# Reading a minibinder interface on PyrR, one mutation at a time

The target is the bifunctional protein PyrR from Nitrosococcus oceani, and the sequence used here may cover just one domain. The binding site spans a helix and several neighboring loops, with a mix of hydrophobic and polar surface.

Target sequence: MNIPQPVSLNIDALFRNLATGLNQRMAEQERNKPAMIGIHTGGVWVAERLLNQLDNLVSDPLGVLNIAYYRDDFTRIGMHPQVQPSQLPFSVADRHIILVDDVLYTGRTVRAALNEIFDYGRPASVTLAALVERAGRELPIQADVVGHHLDLAPNEQVKLTGPDPLQFSIQYIDPTE

Starting minibinder, 63 residues: QDYNLNPEQRQIYEILRTLHRVAELHYKRAIAFGAPPEQIEQLRQMMEQAKRNVEEFLKEAQQ

Here is the predicted structure of the unmutated complex.
Amino acid sequence: MNIPQPVSLNIDALFRNLATGLNQRMAEQERNKPAMIGIHTGGVWVAERLLNQLDNLVSDPLGVLNIAYYRDDFTRIGMHPQVQPSQLPFSVADRHIILVDDVLYTGRTVRAALNEIFDYGRPASVTLAALVERAGRELPIQADVVGHHLDLAPNEQVKLTGPDPLQFSIQYIDPTE
Amino acid sequence: QDYNLNPEQRQIYEILRTLHRVAELHYKRAIAFGAPPEQIEQLRQMMEQAKRNVEEFLKEAQQ
């Protein structure tokens, strides 16, 4: 039976894990006044909600990275006048950065995000937070804080939909595609 | 949601809607942090513009 299935995850608990983990790490490492950057689109939804739960940790406006806008076959998407490239409303140089993604899989999205961040300047640190991580890492990249580790078969892919409500579903990779 | 969007249009819509949500977040946080009224008004205008960007895209896509 190859029908997509919703994933039963307690989203509130995952966010509590992220918020607790981030507060603890920033305090222990004395990384004061960090700036937060979300990776479009799901990572931005996650970061948006985290800002509401991280009382006074992050005061800058949320940064947004739009990786797909500048890479892969998006010429028609990039031609739309309302679509903007990445927006970082703060200086990256010498800042402590919290980088947020929704699902950490191969690490390729995070690598692209790091490349783009370093084009803006050299941060003092980057702390990676992922709402969900799964096996299948292809790069030496690990999240510093995770909401949940999700065990998936190699032919399964998890997707976050949202933002209201945030929900995960499992989709099977079609062999003919 | 908007049933007439093809996959490319849906991706644009998600980006624009998310930018509106971020603009709204910035506006609400400025109020909560007690920012100067002029700054709050500027953020409100940015939020309203982001909302119009979503609405204009949807109107265009439905033709």
């Amino acid at each position: 039976m190859n029908i997509p299935q919703p994933v039963s995850l307690n989203i509130d608990a995952l966010f509590r894990n992220l918020a607790t983990g981030l507060n603890q790490r920033m305090a222990e490492q004395e990384r004061n006044k960090p700036a937060m950057i979300g990776i479009h689109t799901g990572g931005v939804w996650v970061a948006e909600r985290l800002l509401n739960q991280l009382d006074n940790l992050v005061s800058d406006p949320l940064g947004v990275l739009n990786i797909a806008y500048y890479r892969d076959d998006f010429t028609r998407i990039g031609m739309h006048p309302q679509v903007q490239p990445s927006q970082l409303p703060f200086s990256v140089a010498d800042r402590h950065i919290i980088l947020v993604d929704d699902v950490l899989y191969t690490g390729r999205t995070v690598r692209a995000a790091l490349n783009e961040i370093f084009d803006y300047g050299r941060p003092a640190s980057v702390t990676l937070a992922a709402l969900v991580e799964r096996a299948g890492r292809e790069l030496p990249i690990q999240a510093d804080v995770v909401g949940h580790h999700l065990d998936l078969a190699p032919n399964e892919q998890v997707k976050l939909t949202g933002p209201d409500p945030l929900q995960f579903s499992i989709q099977y990779i079609d062999p003919t595609e | 949601q908007d049933y007439n969007l093809n996959p490319e249009q849906r991706q644009i819509y998600e980006i624009l809607r998310t930018l509106h949500r971020v603009a709204e977040l910035h506006y609400k946080r400025a109020i909560a942090f007690g920012a100067p009224p002029e700054q709050i008004e500027q953020l409100r205008q940015m939020m309203e513009q982001a909302k119009r960007n979503v609405e204009e895209f949807l109107k265009e896509a439905q033709q």

The binder meets the site mainly through helix 1, with some contact from helix 2. All structures and binding effects described here are computed, and none is measured. Each variant adds one mutation to the running best, which at first is the starting design.

## 1. F33R

Binder F33, on helix 1, only grazes target S59. Against the starting design, the predicted binding outcome for F33R is a large gain.

The arginine forms a salt bridge with target D55, rests against S59 and hydrogen bonds to the backbone of D55, V58 and S59. A long, positive hydrogen bond donor probably suits this acidic loop much better than a phenyl ring. The pose also shifts, which may contribute: binder Q11, I12 and I15 gain contacts with target Y69, F74 and N66, respectively, while binder T18 loses its hydrogen bond to target W45. F33R is carried forward.

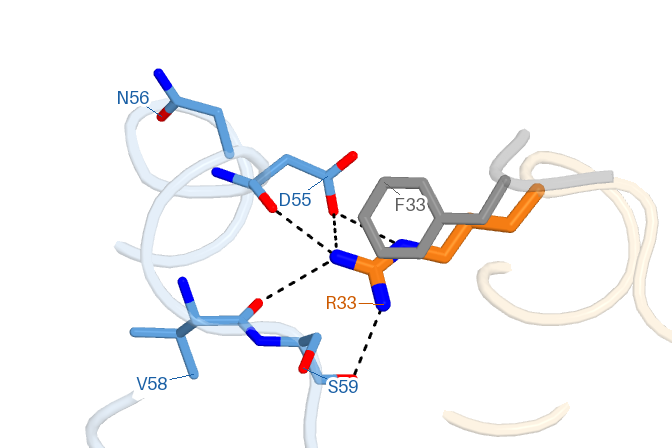
F33R beside target D55, N56, V58 and S59, with the old side chain in gray, the new one in orange and target residues in blue. Dashes in these pictures mark polar contacts in a single prediction; the description keeps to bonds found in a majority of the models.

## 2. R33Y

Binder R33 pairs with target D55 and bonds to the surrounding loop backbone. Putting tyrosine here is predicted to reduce affinity.

Y33 finds no lasting contact, and nearby binder R29 loses its own links to target D55 and D60. As with phenylalanine, a neutral ring seems a poor match for this loop. R33 stays.

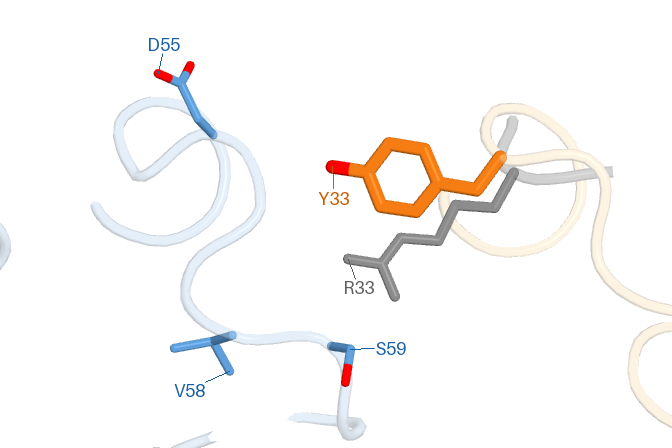
R33Y with target D55, V58 and S59.

## 3. I15H

Binder I15, on helix 1, nestles among target H40, N66, Y69, F74 and P85. For I15H, predicted affinity is sharply down.

Histidine hydrogen bonds to target N66 and the Q84 backbone and still touches P85, but gives up H40, Y69 and F74. The new polar bonds apparently cannot repay the lost packing against those rings.

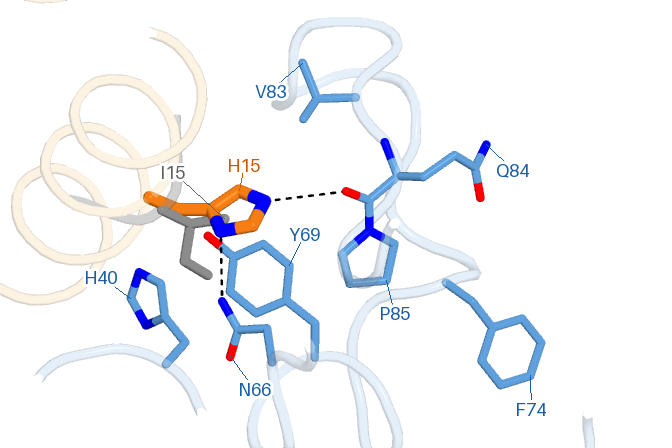
I15H among target H40, N66, Y69, F74, Q84 and P85.

## 4. R21Y

Binder R21, midway along helix 1, forms salt bridges with target E48 and D164 and leans on P163. Compared with the running best, R21Y comes out as a large loss in predicted binding.

The variant cannot be placed reliably on the target, so its contacts are unknown. Removing a positive charge from an acidic patch is a plausible cause.

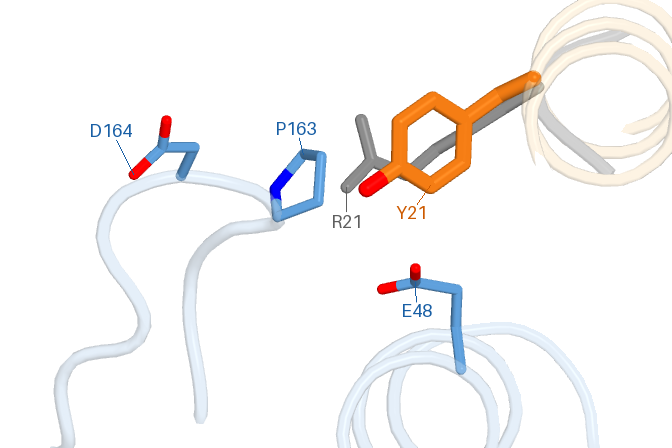
R21Y with target E48, P163 and D164.

## 5. Q11V

Binder Q11, early in helix 1, lies against target Y69 and hydrogen bonds to it. Incorporating Q11V is expected to reduce affinity greatly.

Valine touches target Y69 and I77 but cannot make the hydrogen bond. Binder I12 and I15 both lose target F74, and I15 also loses target P85. The glutamine may help seat this end of the helix so that its hydrophobic neighbors fit.

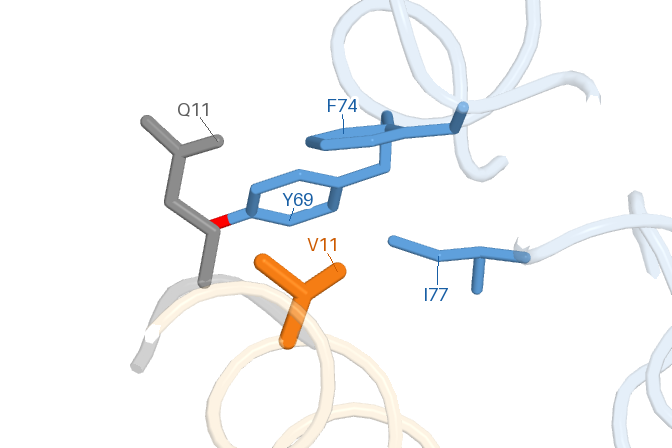
Q11V near target Y69, F74 and I77.

## 6. Q39I

Binder Q39 sits on helix 2 and has no persistent contact with the target. With Q39I, computed affinity is essentially flat.

Isoleucine does not engage the target either, which probably explains why the change in polarity matters so little. The running best keeps Q39.

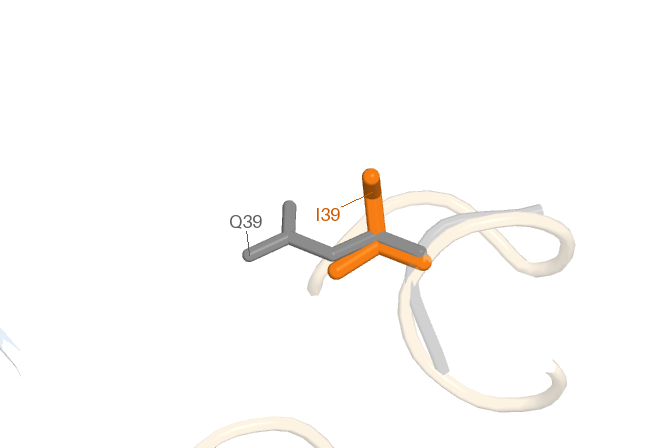
Q39I, with no target residue close enough to draw.

## 7. R29V

Binder R29, on helix 1, lies against target L51, forms a salt bridge with D55 and hydrogen bonds to the backbone of V58 and D60. Relative to the running best, the modelled result of R29V is a large loss of binding.

Valine holds no steady contact, and the binder changes pose. Binder T18 regains its bond to target W45, but binder Q11 and I12 come away from target Y69. In this background, the arginine appears to help set the position of the whole helix.

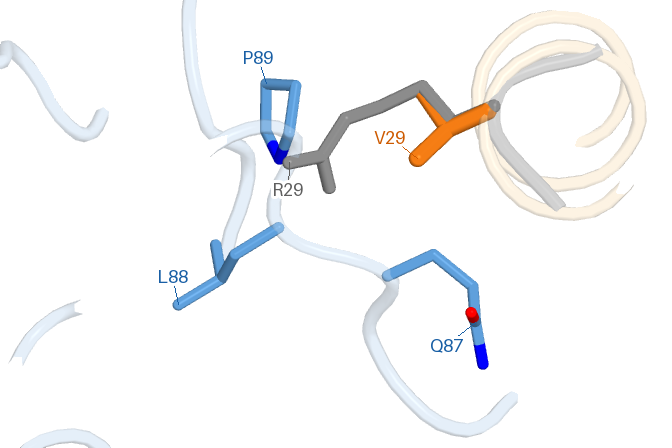
R29V, with the old binder laid onto the new pose and target Q87, L88 and P89 drawn.

## 8. R29G

R29G removes the binder side chain that reaches target L51, D55, V58 and D60. This mutation is predicted to weaken binding severely.

Glycine replaces none of those contacts, and binder R33 loses its salt bridge to target D55 and its backbone bonds to D55 and V58. The arginines seem to support each other here. Glycine's low helix propensity may add to the cost.

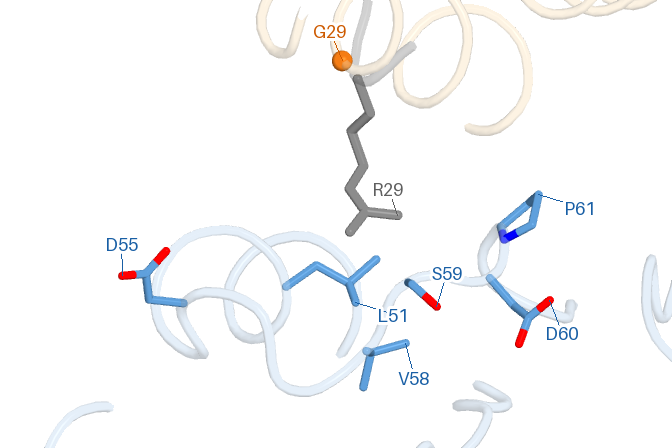
R29G with target L51, D55, V58 and D60.

## 9. I15M

I15M puts a flexible, unbranched side chain where the binder's isoleucine meets target H40, N66, Y69, F74 and P85. Predicted affinity goes down.

Methionine keeps most of that packing but misses target Y69, and binder I12 loses target F74. Staying hydrophobic probably makes it less costly than histidine, though isoleucine's shape seems to matter too.

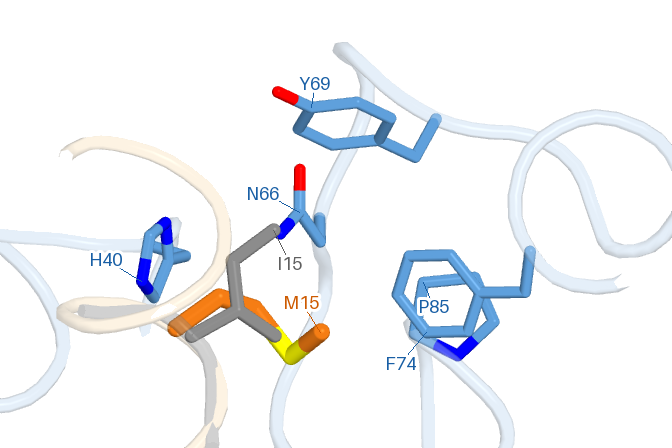
I15M among target H40, N66, Y69, F74 and P85.

## 10. E8W

Binder E8, near the start of helix 1, just brushes target Y69 and I77. Set against the running best, E8W gives a loss in computed binding.

Tryptophan settles against target D73, and binder F57 gains contact with target M79. These added contacts do not explain the decline.

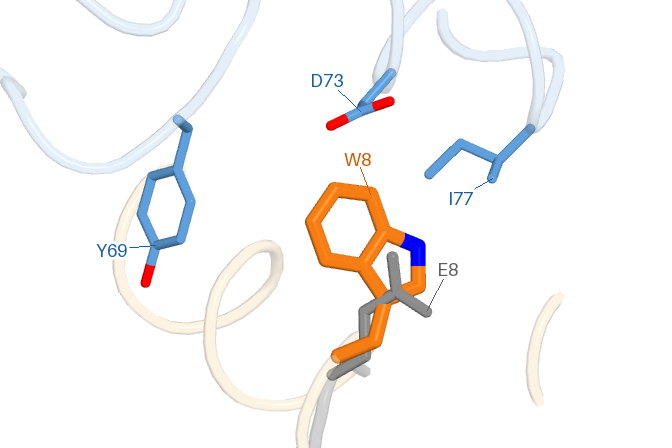
E8W near target Y69, D73 and I77.

## 11. R29L

R29L places a helix-friendly hydrophobic residue where the binder's arginine touches target L51 and bonds to the D55 loop. The swap is expected to lower affinity.

Leucine only skims target N52. Binder H26 gains packing with target L62, but binder R33 again loses its bonds to target D55 and V58. Leucine likely lacks the reach and charge to hold the loop in this background.

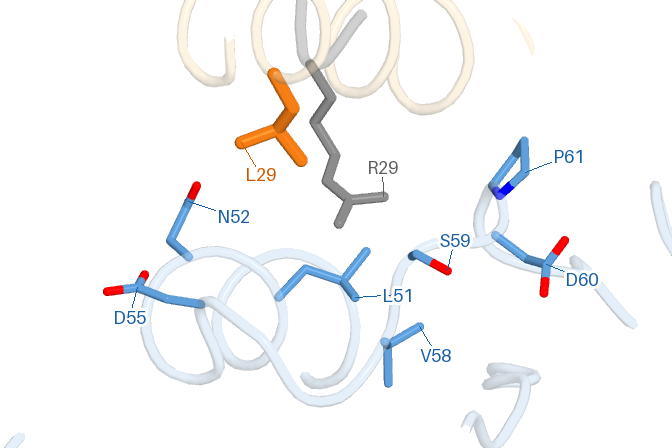
R29L with target L51, N52, D55, V58 and D60.

## 12. H26N

Binder H26, on helix 1, rests on target P61 and hydrogen bonds to the L62 backbone. For H26N, predicted affinity is up.

Asparagine keeps those interactions and also fits against target L62. Binder L19 now reaches target P85, and binder L43 reaches target P61. In exchange, binder R21 loses its salt bridge to target D164, and binder R33 its bonds to target V58 and S59. A smaller residue that preserves the backbone bond may let the helices sit more snugly. H26N joins F33R in the running best.

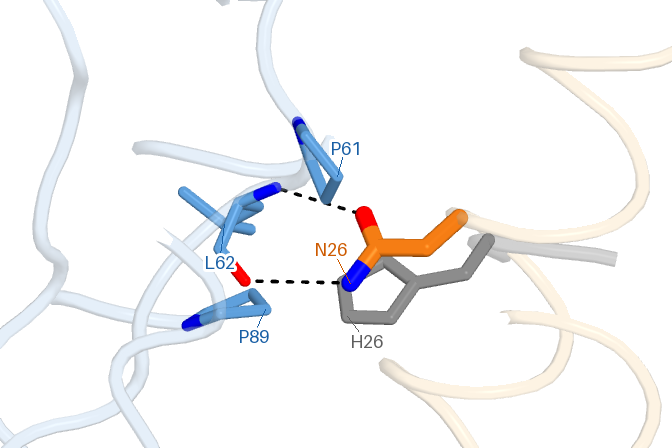
H26N beside target P61, L62 and P89.

## 13. L16I

In the new running best, binder L16 on helix 1 contacts target M79. The predicted binding outcome for L16I is a wash.

Isoleucine makes only glancing contact with target F74 and M79. Binder E8 picks up target I77, while binder R21 loses target P163. These small changes may offset each other, and L16 is retained.

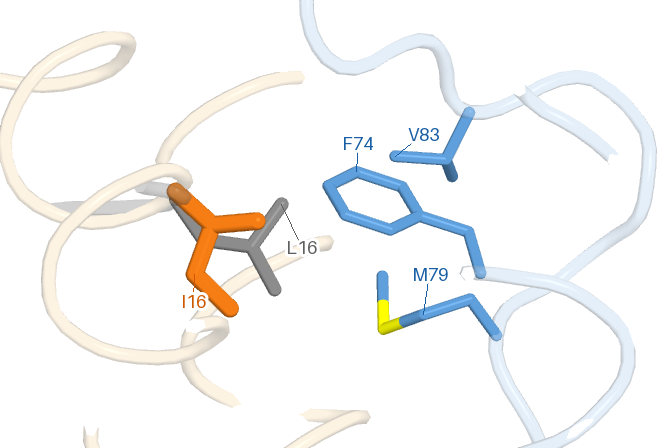
L16I near target F74, M79 and V83.

## 14. I15N

Binder I15 now sits against target Y69, F74 and P85. Introducing asparagine is predicted to cut affinity steeply.

N15 hydrogen bonds to target H40 and N66 but leaves the hydrophobic cluster. Binder Q11 loses its bond to target Y69, and binder L19 loses target P85. As with histidine, polar bonds look like a poor trade for nonpolar packing here.

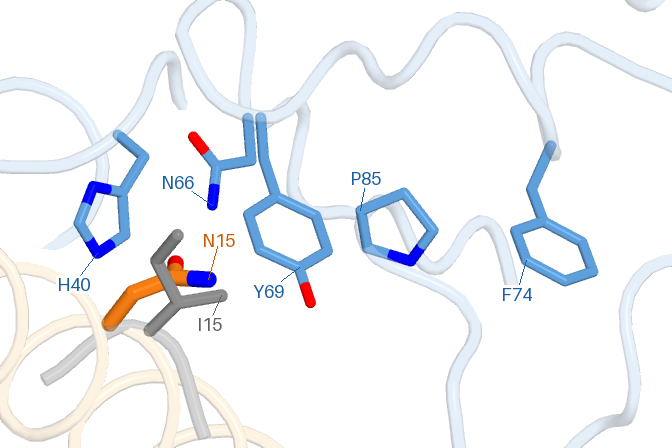
I15N among target H40, N66, Y69, F74 and P85.

## 15. N26Y

Binder N26 fits against target P61 and L62 and bonds to the L62 backbone. With N26Y, modelled affinity is far lower.

Tyrosine spreads over target L51, D60, P61 and L62 without making the backbone bond. Binder R29 loses target L51 and D60, and binder L19 loses target P85. The ring probably crowds its neighbors out of position.

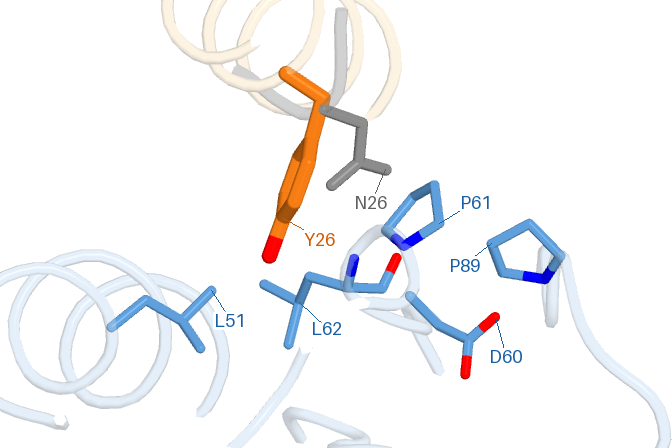
N26Y with target L51, D60, P61, L62 and P89.

## 16. R29V

This time R29V is made alongside N26, with binder R29 still contacting target L51, D55, V58 and D60. Against this running best, predicted binding is about the same.

Valine only grazes target L51 and N52. However, binder L25 gains packing with target L51, and binder R33 rearranges to bond to the target's L51 backbone and lie against D55. These neighbors may compensate for the missing arginine. The same mutation is very costly in variant 7, so a result need not transfer between backgrounds. The running best keeps R29.

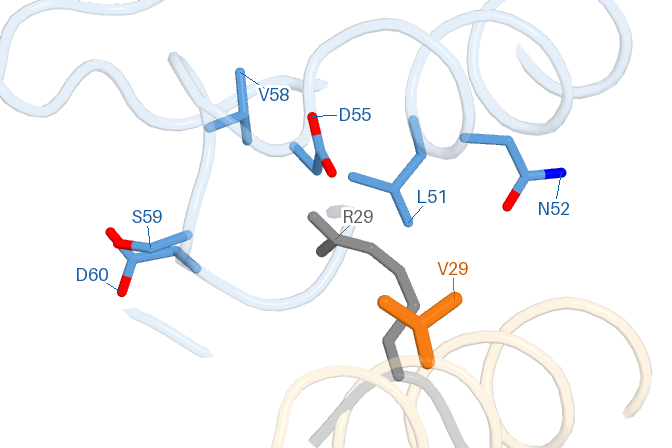
R29V with target L51, N52, D55, V58, S59 and D60.

## 17. N26W

N26W puts the largest side chain where the binder's asparagine meets target P61 and L62. Incorporating it is expected to reduce affinity substantially.

Tryptophan retains those contacts, including the backbone bond, and adds target P89, but binder L19 loses target P85. The hydrogen bond alone is apparently insufficient, and bulk may prevent close seating.

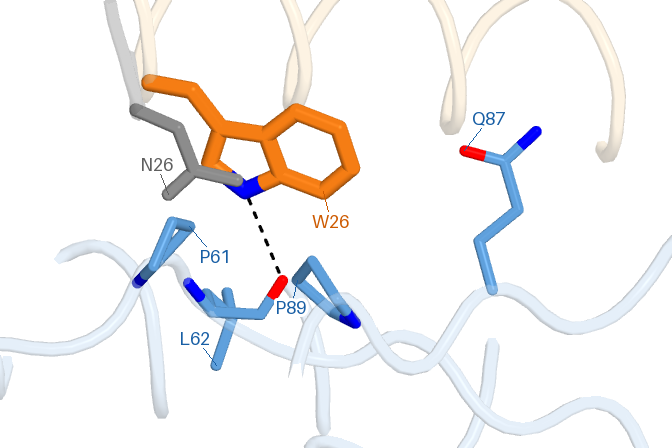
N26W beside target P61, L62, Q87 and P89.

## 18. N26T

N26T exchanges the binder amide that bonds to target L62, next to P61, for a short, branched alcohol. Computed affinity is down.

Threonine touches only target P61, and the contacts of binder L19 with target P85 and binder L43 with target P61 disappear. Binder R21 does recover its salt bridge to target D164. Threonine is small, but probably lacks the reach or geometry for the backbone bond.

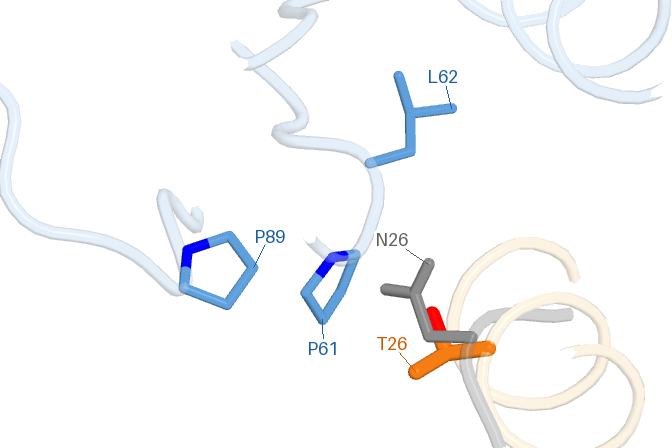
N26T with target P61, L62 and P89.

## 19. N26F

N26F places a nonpolar ring where binder N26 touches target P61 and bonds to L62. Compared with the running best, the predicted outcome is a large loss of binding.

No dependable pose emerges, so there are no new contacts to interpret. Excess bulk and the lack of a side-chain hydrogen bond would fit the other results at this position.

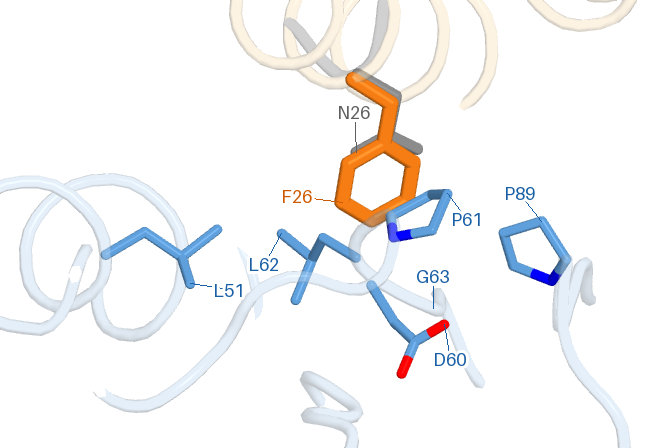
N26F laid onto the earlier design's pose, with target L51, D60, P61, L62, G63 and P89.

## What this target wants from a binder

The best design overall carries F33R and H26N. Its predicted binding is far better than that of the starting design, and its interface is modelled with confidence.

Final sequence: QDYNLNPEQRQIYEILRTLHRVAELNYKRAIARGAPPEQIEQLRQMMEQAKRNVEEFLKEAQQ

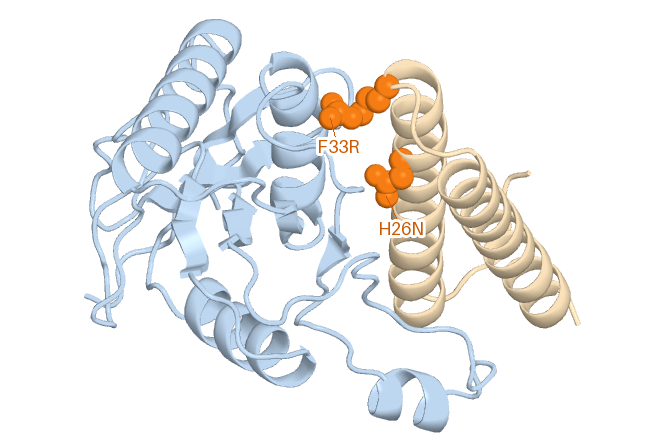
The final complex, with the target in pale blue, the binder in pale orange and the side chains changed by F33R and H26N as orange spheres.

The predictions favor a helix with hydrophobic packing at one end and positive charge toward the other. At binder position 15, isoleucine suits the target's Y69, F74 and P85 better than any replacement tried, and binder Q11 supports it with a hydrogen bond to target Y69. Binder I12, L19 and V22 extend the nonpolar face, though no variant tests them.

Farther along, the predictions favor arginine at binder position 21, facing target E48, and a compact asparagine at 26 that can bond to the target's L62 backbone. Arginine at binder position 33, facing the target's D55 loop, gives the largest predicted gain. Binder R29 engages the same loop and is the safer choice, although valine is tolerated alongside N26.

They disfavor polar residues at binder position 15, valine at 11, large rings at 26, tyrosine in place of R21 or R33, and tryptophan at 8. Several of these add contacts and still lower predicted affinity, so weigh each new contact against what the mutation and its neighbors give up.